A histidine on one helix of the target is the residue to notice first. It is aromatic, it can form hydrogen bonds, and it has both greasy and charged neighbors. What does a binder need to put around it? The target is the ferritin-like metal-binding protein YciE from Oceanospirillaceae, and the binder is a nanobody, a single antibody domain that makes contact mainly through three loops called CDRs.

Target sequence: MSYRTVGDILEFSEGLHRHASALYEQLRDDTQRERVDMMLKLLADHEQRLATALERYRDGNKAAILNEWHQFEAADVADIVMDAKELHMDISVTELVQLALKVDDYLISAYQQLAAEASSAEVRALFEDLANLEQAEKISAVRAALSVDDW

Starting binder sequence: QVQLVESGGGLVQAGGSLRLSCAVSGRTDNIRFFGWFRQAPGKEREFVAGINWKSGATYVADSAKGRFTISRDNAKNSVYLQMDSLKPEDTALYYCAADHFYWWPEEDGRGAPLYWGQGTQVTVSS

A model of the two together, with the target as the first chain:
């Protein structure tokens, strides 16, 4: 059972998005397939926007909010990251989208649970806002992915 | 993009010491984890030691606890692994690794850091 501050959770989430963004950029170096390259760039940009948003939330909140302790288990995310590493060569556009959605869905679910268990109204509102942000960016990324696929 | 170059490996007698260095270049402002992994012939790669780049907090695997120390030098952009009381079972290829996150200490041993060096060989003779 692990307890982390709100600030630690935001830093973890930011780092996960930066990892995903950098991974997608690395995979672009390996692929010669134009549609896959375009999708990787779109997904890398999607993850970068989420990382930047989380940095802004961390910088824009009071120390008292950021220092509140909550139960948070991050163990399952390693499995998601390991799956991405295994999709090194002939990855399809469909597989890329599915991987990106797993990361987003994991964090949406985590934020919703953190909001439900929040010790204060301010922390609850923060995690509700983050869940909504992740959902909106997920929808935007799916729409962008469909546009690449139509080419 | 982060690049990692290991050095300092070699042949050493059991009970001896070595210091591994990892020269870090590129963009490190968003890096949160640096660490050392090792892989012996015919075995899986395993975590040895890690350091939180921002806080400086360290974690050492049970197999190396009390014998190995990880440290950093921000001025030289370097990460070090001091290895003391070396045993033949420490013989392995040692890798420096880095990532933008890691929830450790509990998960670090089996994580998939994004950036890896090429490795430096450590051989401990009996």
């Amino acid at each position: 059972m692990s307890y982390r501050t709100v600030g630690d959770i935001l830093e973890f989430s930011e780092g996960l998005h930066r990892h995903a963004s950098a991974l997608y950029e690395q995979l672009r170096d390996d692929t010669q397939r134009e549609r896959v390259d375009m999708m990787l760039k779109l997904l890398a940009d999607h993850e970068q926007r989420l990382a930047t948003a989380l940095e802004r939330y961390r910088d824009g909140n009071k120390a008292a909010i950021l220092n509140e302790w909550h139960q948070f288990e991050a163990a399952d995310v390693a499995d998601i990251v390991m799956d991405a590493k295994e999709l090194h060569m002939d990855i399809s556009v469909t597989e890329l989208v599915q991987l990106a959605l797993k990361v987003d869905d994991y964090l949406i679910s985590a934020y919703q649970q953190l909001a439900a268990e929040a010790s204060s109204a301010e922390v609850r509102a923060l995690f509700e806002d983050l869940a909504n942000l992740e959902q909106a960016e997920k929808i935007s990324a799916v729409r962008a992915a469909l546009s690449v696929d139509d080419w | 993009q982060v690049q990692l170059v290991e050095s300092g490996g070699g042949l050493v007698q059991a009970g001896g010491s070595l210091r591994l260095s990892c020269a870090v270049s590129g963009r490190t402002d968003n890096i949160r984890f640096f660490g050392w992994f090792r892989q012996a012939p015919g075995k899986e790669r395993e975590f040895v030691a890690g350091i939180n780049w921002k806080s400086g907090a360290t974690y050492v695997a049970d197999s190396a606890k009390g014998r190995f120390t990880i440290s950093r030098d921000n001025a030289k952009n370097s990460v070090y692994l001091q290895m003391d009381s070396l045993k033949p079972e420490d013989t392995a290829l040692y890798y420096c690794a880095a990532d933008h996150f890691y929830w450790w200490p509990e998960e670090d041993g089996r994580g998939a850091p994004l950036y890896w060096g090429q490795g430096t060989q450590v051989t401990v003779s009996s």

Every structure and every outcome here is a model's prediction; nothing has been measured at the bench. Residues are numbered sequentially along each chain.

The histidine is target His19. In the starting model, binder Asp99 hydrogen-bonds to it, while His100, Phe101 and Leu114 pack around it. All four belong to CDR3, the longest loop. Nearby, Trp103 covers target Ala75, Val77 and Ala78, and Glu106 forms a salt bridge with target Arg4. From CDR1, Asn30 rests on target Arg18 and Arg32 pairs with target Glu11. Lys54, in CDR2, sits close to target Arg58, which carries the same charge. Each mutant below is compared with the working design, the best found up to that point.

## Ala112 to Leu

Is binding better after the substitution Ala112 to Leu in CDR3, or not?

Not better; it is predicted to be unchanged, and the working design stays as it is. Ala112 lies loosely near target His19, Val81, Met82 and Lys85. Leu112 packs against target Asp83 instead. The likely reason for the lack of gain is that a greasy side chain finds little to like in a charged aspartate.

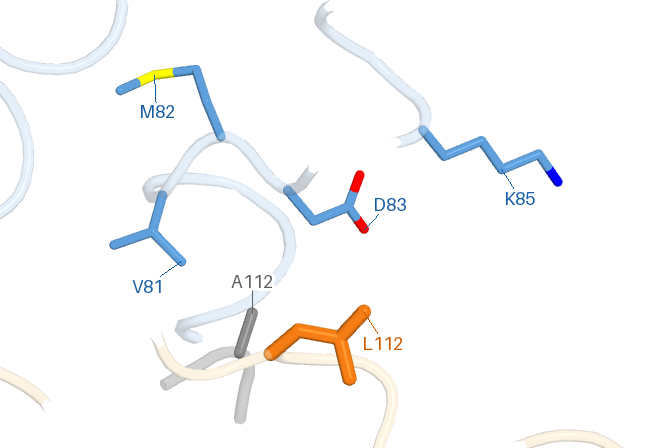
Close-up of Ala112 to Leu, with the old side chain in gray, the new one in orange, and target Val81, Met82, Asp83 and Lys85 in blue. These views use one predicted model apiece and draw its polar contacts as dashes; only those that persist from model to model count as bonds in the text.

## Phe101 to Ser with Glu106 to Asp

Gain, loss or no change from Phe101 to Ser and Glu106 to Asp, made together in CDR3?

A loss, by the model's estimate, so neither is kept. Phe101 fills a greasy patch made by target Phe12, Gly15, Leu16, His19, Val77 and Val81; Ser101 touches only Gly15. Glu106 holds a salt bridge with target Arg4, and the shorter Asp106 has no steady contact. Both changes plausibly hurt, one by removing greasy bulk and the other by losing a charge pair, but the mutant cannot say how much each one matters.

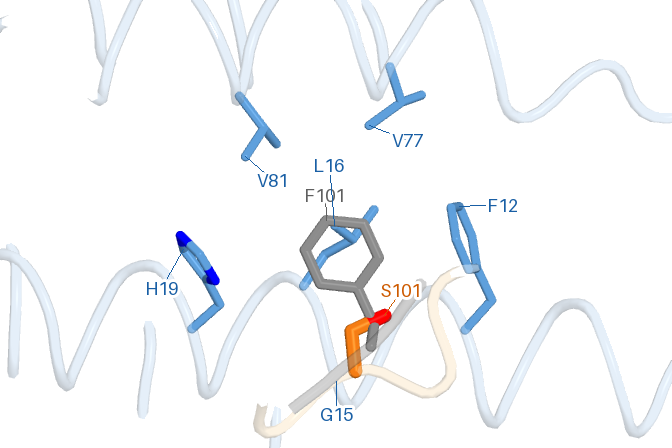
Close-up of Phe101 to Ser, with target Phe12, Gly15, Leu16, His19, Val77 and Val81.

## Asp99 to Leu

Does Asp99 to Leu leave the binder binding the target better or worse than the working design?

Worse, the model predicts, and the working design is retained. Asp99 both hydrogen-bonds to and packs on target His19. Leu99 keeps no steady contact with the target, and the binder settles in a different pose. Leucine's side chain cannot hydrogen-bond, which probably explains at least part of the loss.

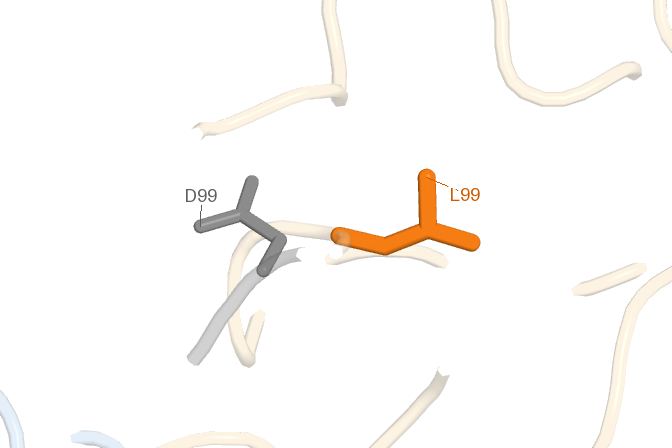
Close-up of Asp99 to Leu, with the old binder laid onto the new pose; no target residue is close enough to be drawn.

## Leu114 to Thr

If you try Leu114 to Thr in CDR3, what outcome for binding would you anticipate?

A steep decline is predicted, and the substitution is dropped. Leu114 packs on target His19, Ala22, Leu23 and Gln26. With Thr114 the model no longer commits to a pose, so there are no new contacts to read. Threonine is smaller and more polar than leucine, so it is probably a poor filler for this mostly greasy spot.

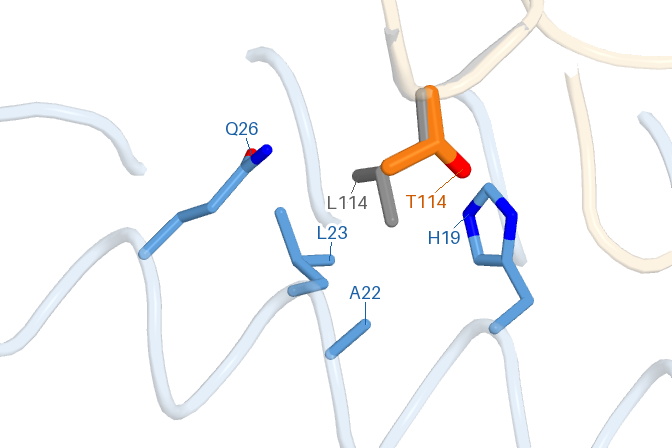
Close-up of Leu114 to Thr, with the mutant laid onto the earlier design's pose and target His19, Ala22, Leu23 and Gln26 drawn.

## His100 to Phe

Is binding better after His100 to Phe, or not?

Not. It is predicted to be far worse, and His100 stays. This CDR3 histidine packs on target Gly15, Arg18 and His19. Phe100 is also aromatic, yet the model cannot place the mutant with any confidence. Phenylalanine lacks histidine's polar ring atoms, so the position may want some polarity as well as a ring, though the contacts themselves don't show why.

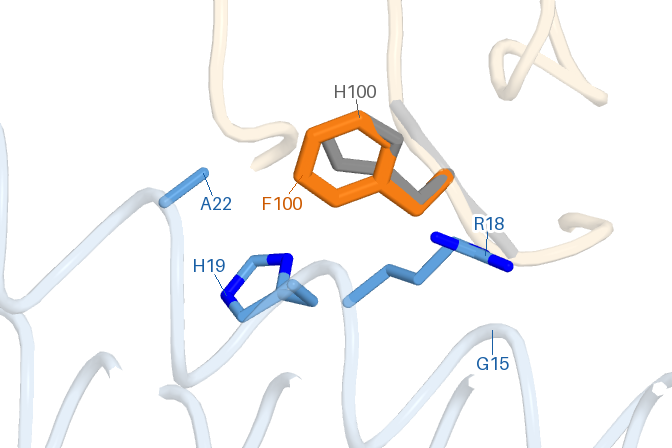
Close-up of His100 to Phe, with the mutant laid onto the earlier design's pose and target Gly15, Arg18, His19 and Ala22 drawn.

## Leu114 to Tyr

Gain, loss or no change from Leu114 to Tyr?

A large loss, according to the prediction, and Leu114 remains. The leucine's neighbors are again target His19, Ala22, Leu23 and Gln26, and again the mutant yields no dependable pose. Tyrosine is bulkier and carries a polar hydroxyl. Either feature could be the trouble, and this mutant alone cannot separate them.

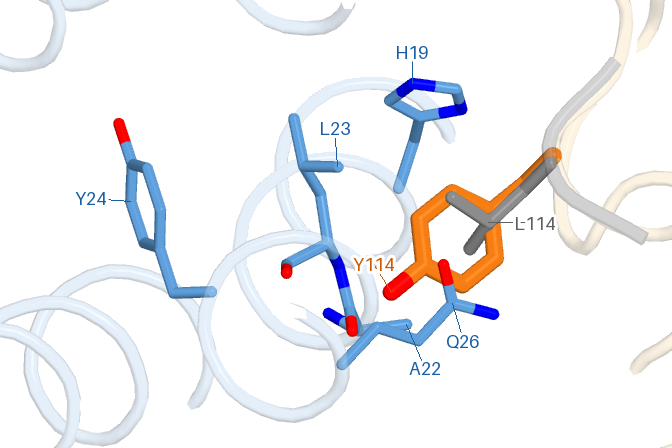
Close-up of Leu114 to Tyr, with the mutant laid onto the earlier design's pose and target His19, Ala22, Leu23, Tyr24 and Gln26 drawn.

## Asn30 to Phe

Does Asn30 to Phe, in CDR1, leave the binder binding better or worse than the working design?

Much worse, by prediction, so the asparagine is kept. Asn30 rests on target Arg18, where a small polar side chain suits a charged partner. Phe30 is large and greasy, and the model loses its hold on the complex. The mismatch in polarity is a reasonable suspect, but without a trusted pose it stays a suspicion.

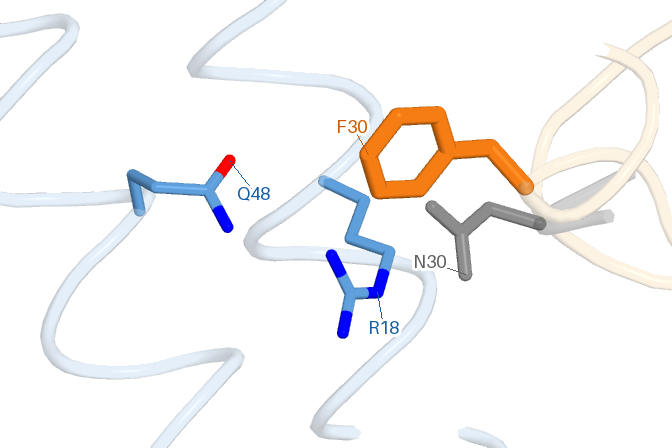
Close-up of Asn30 to Phe, with the mutant laid onto the earlier design's pose and target Arg18 and Gln48 drawn.

## Asp99 to Thr, Arg110 to Thr and Leu114 to Asn

If you try Asp99 to Thr, Arg110 to Thr and Leu114 to Asn together, what outcome would you anticipate?

A sharp decline in predicted binding, and none of the three is carried forward. Asp99 and Leu114 both work against target His19, the first by hydrogen bond and packing, the second by packing that extends to Ala22, Leu23 and Gln26. Arg110 has no steady contact to lose. The mutant has no reliable pose. Putting polar asparagine in place of greasy Leu114 probably contributes, but the blame cannot be divided among the three.

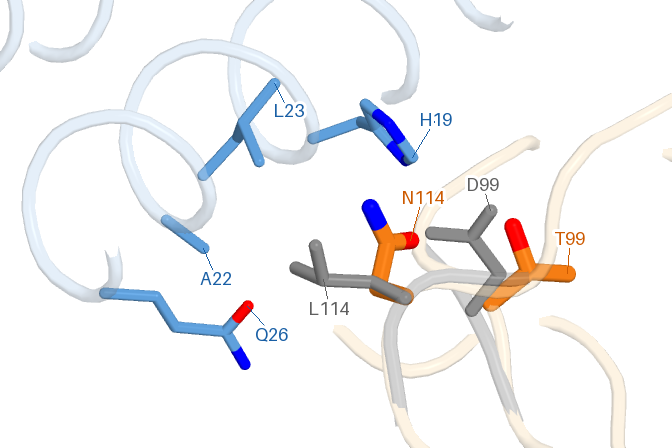
Close-up of Leu114 to Asn and Asp99 to Thr, with the mutant laid onto the earlier design's pose and target His19, Ala22, Leu23 and Gln26 drawn.

## Lys54 to Arg, His100 to Ile and Gly111 to Pro

Is binding better after Lys54 to Arg, His100 to Ile and Gly111 to Pro, or not?

Not; the model expects it to be far worse, and the working design is untouched. Lys54 sits near target Arg58, and arginine keeps the same positive charge there. His100 packs on target Gly15, Arg18 and His19, and isoleucine offers neither ring nor polarity. Gly111 only grazes target Met82, but proline is much more rigid than glycine. Any of these could matter; with no confident pose, the mutant does not reveal which.

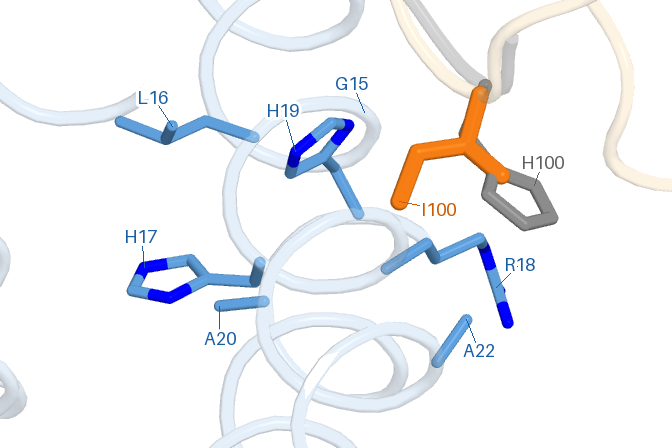
Close-up of His100 to Ile, with the mutant laid onto the earlier design's pose and target Gly15, Leu16, His17, Arg18, His19, Ala20 and Ala22 drawn.

## Leu114 to Met

Gain, loss or no change from Leu114 to Met?

No change to speak of is predicted, and Leu114 stays in the working design. The pose shifts, and Met114 only brushes target His19 and Gln26. Asp99 gives up its contacts with His19, while Asn30 gains hydrogen bonds to target Arg18 and Gln48, and Arg32 gains a salt bridge with target Glu14. These losses and gains may roughly offset each other. Methionine, like leucine, is greasy and uncharged.

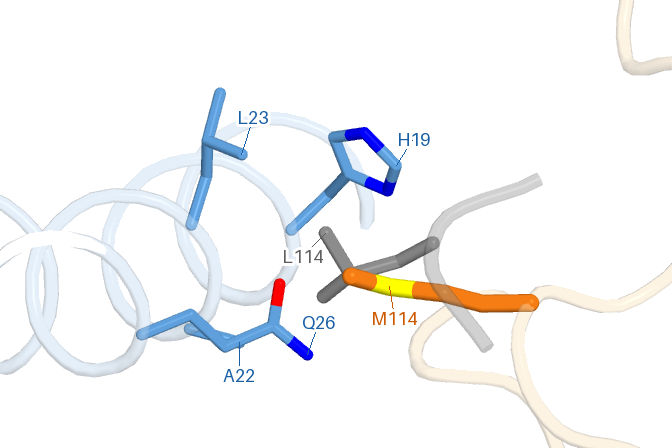
Close-up of Leu114 to Met, with target His19, Ala22, Leu23 and Gln26.

## His100 to Tyr, Glu107 to Tyr and Arg110 to Tyr

Do His100 to Tyr, Glu107 to Tyr and Arg110 to Tyr, made together, leave the binder better or worse than the working design?

Better, the model predicts, and all three become part of the working design. Tyr100 keeps the packing on target Gly15, Arg18 and His19 and adds Ala22. Glu107 merely skims target Ala75 beforehand, and neither Tyr107 nor Tyr110 makes a steady contact. Elsewhere, Arg32 now packs on target Glu11, while Phe101 lets go of Val77. Tyr100, a ring with a polar group, shows the clearest local gain, but the three substitutions are never separated.

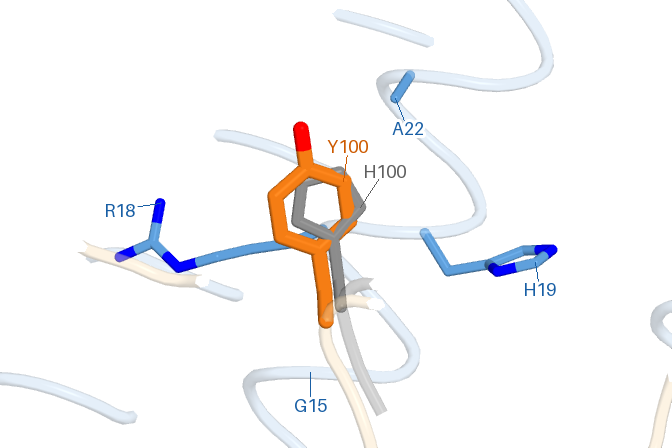
Close-up of His100 to Tyr, with target Gly15, Arg18, His19 and Ala22.

## Gly111 to Lys

If you try Gly111 to Lys, what outcome for binding would you anticipate?

Essentially no change, by the model's reckoning, so Gly111 is kept. The glycine barely meets target Met82, and Lys111 finds no steady partner. Glu106 does gain a salt bridge with target Arg4, yet the ranking hardly moves. The contacts do not explain why that gain fails to count.

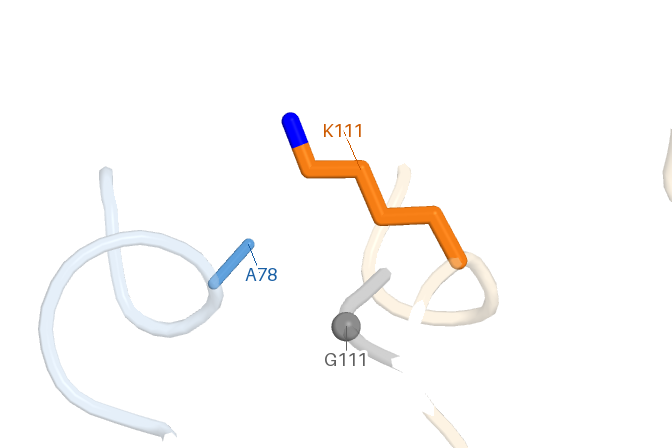
Close-up of Gly111 to Lys, with the old binder laid onto the new pose and target Ala78 drawn.

## Tyr102 to Pro with Tyr107 to Met

Is binding better after Tyr102 to Pro and Tyr107 to Met, or not?

Better, yes, in the prediction, and both enter the working design. Tyr102 only grazes target Phe12, whereas Pro102 packs on it. Tyr107 has no steady contact, whereas Met107 packs on target Phe12 and Ala74. The pose shifts too: Trp104 now packs on Ala74, and Glu106 packs on target Ser2 and pairs with Arg4. More greasy contact around Phe12 likely helps, though credit cannot be split between the two.

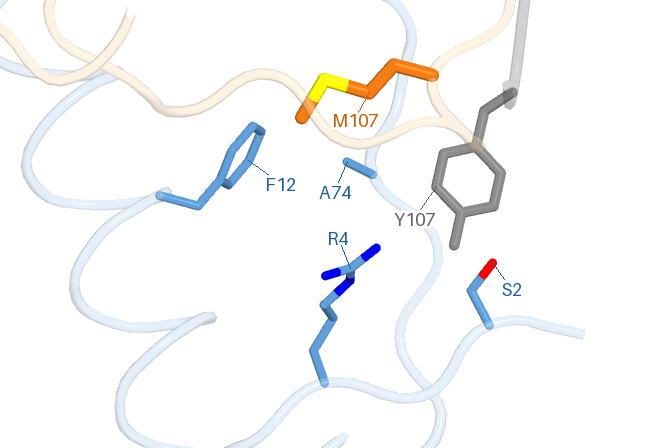
Close-up of Tyr107 to Met, with target Ser2, Arg4, Phe12 and Ala74.

## Phe101 to Val

Gain, loss or no change from Phe101 to Val?

A gain is predicted, and Val101 joins the working design. Phe101 packs on target Phe12, Gly15, Leu16, His19 and Val77. Val101 keeps all of these except His19. Meanwhile the backbone of Gly111 gains a hydrogen bond to target Asp76, and Ala112 packs on Ala78. A smaller side chain that is still greasy may let the loop sit closer here.

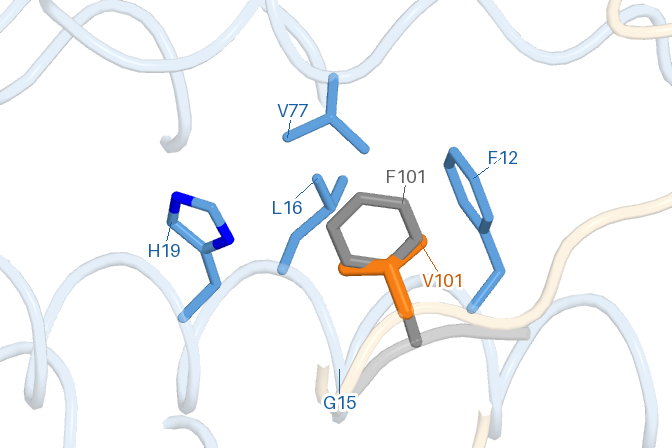
Close-up of Phe101 to Val, with target Phe12, Gly15, Leu16, His19 and Val77.

## Pro102 to Phe with Leu114 to Trp

Do Pro102 to Phe and Leu114 to Trp together leave the binder better or worse than the working design?

Far worse, by prediction, and both are discarded. Pro102 packs on target Glu11 and Phe12, and Leu114 on His19, Leu23 and Gln26. Both replacements are much bulkier, and the model finds no pose it can stand behind. Crowding is a plausible cause, but the pair leaves open which position suffers.

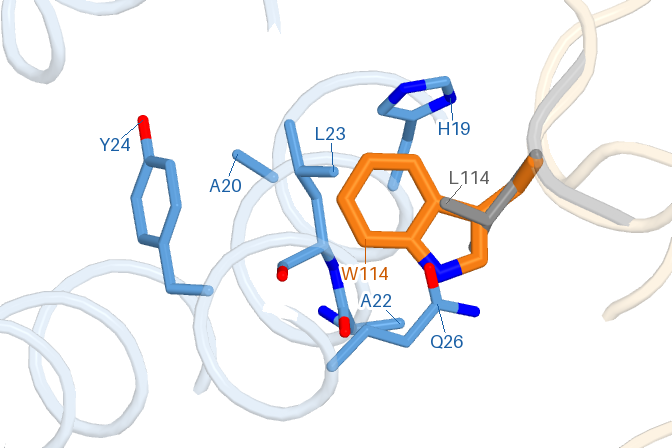
Close-up of Leu114 to Trp, with the mutant laid onto the earlier design's pose and target His19, Ala20, Ala22, Leu23, Tyr24 and Gln26 drawn.

## Leu114 to Phe

If you try Leu114 to Phe, what outcome for binding would you anticipate?

Essentially no change is predicted, so Leu114 stays. Phe114 keeps the leucine's contacts with target His19, Leu23 and Gln26 and adds Ala22, without a better ranking. Phenylalanine differs from tyrosine only in lacking the hydroxyl, so the steep predicted loss with Tyr114 probably owes more to that polar group than to the ring.

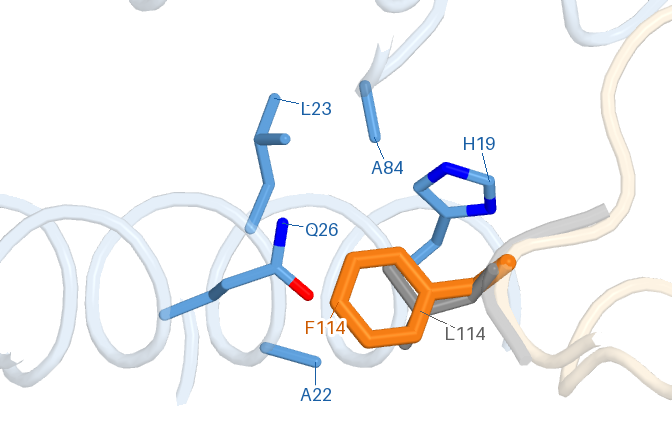
Close-up of Leu114 to Phe, with target His19, Ala22, Leu23, Gln26 and Ala84.

## What does this target want from a binder?

The best design overall is the one that gains Val101, and it is predicted to bind far better than the start. It carries Tyr100, Val101, Pro102, Met107 and Tyr110.

Final binder sequence: QVQLVESGGGLVQAGGSLRLSCAVSGRTDNIRFFGWFRQAPGKEREFVAGINWKSGATYVADSAKGRFTISRDNAKNSVYLQMDSLKPEDTALYYCAADYVPWWPEMDGYGAPLYWGQGTQVTVSS

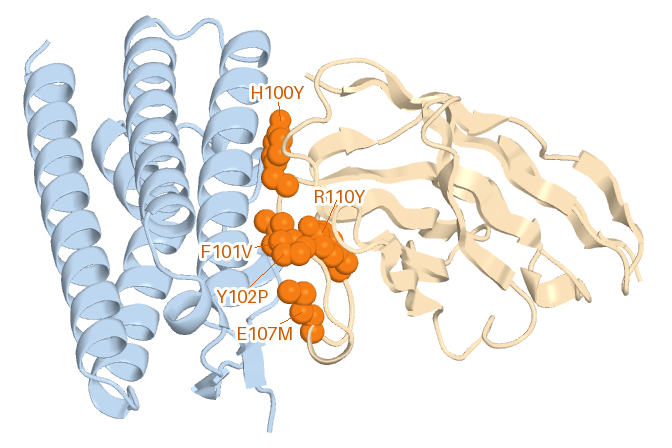
The whole final complex, with the target in pale blue, the binder in pale orange, and the side chains that differ from the start as orange spheres.

Which positions carry the predicted interface? Mostly CDR3. Around target His19, the predictions favor keeping Asp99, which hydrogen-bonds to it, and a greasy, uncharged residue at 114: leucine, methionine and phenylalanine rank about equally, while threonine and tyrosine fall far behind. At 100 they favor a ring with some polarity, since phenylalanine fails and tyrosine appears in a winning trio, though its own share is unproven.

What suits the patch around target Phe12, Leu16 and Val77? A compact greasy side chain at 101, with valine ahead of phenylalanine. Proline at 102 and methionine at 107 add contact with Phe12, but they are only tested together. Trp104 also covers this area, and Glu106 pairs with target Arg4, so an acid that reaches it seems worth keeping.

And outside CDR3? Asn30 suits target Arg18 better than phenylalanine does. Arg32 and Lys54 both pair with target Glu11 in the final model, despite lying near the like-charged Arg58.

What should be avoided? The predictions speak against polar substitutions at 114, a greasy residue at 99 and a large greasy one at 30. They are more doubtful about bulk at 102, or a stiffer residue at 111, because those changes are only seen in company.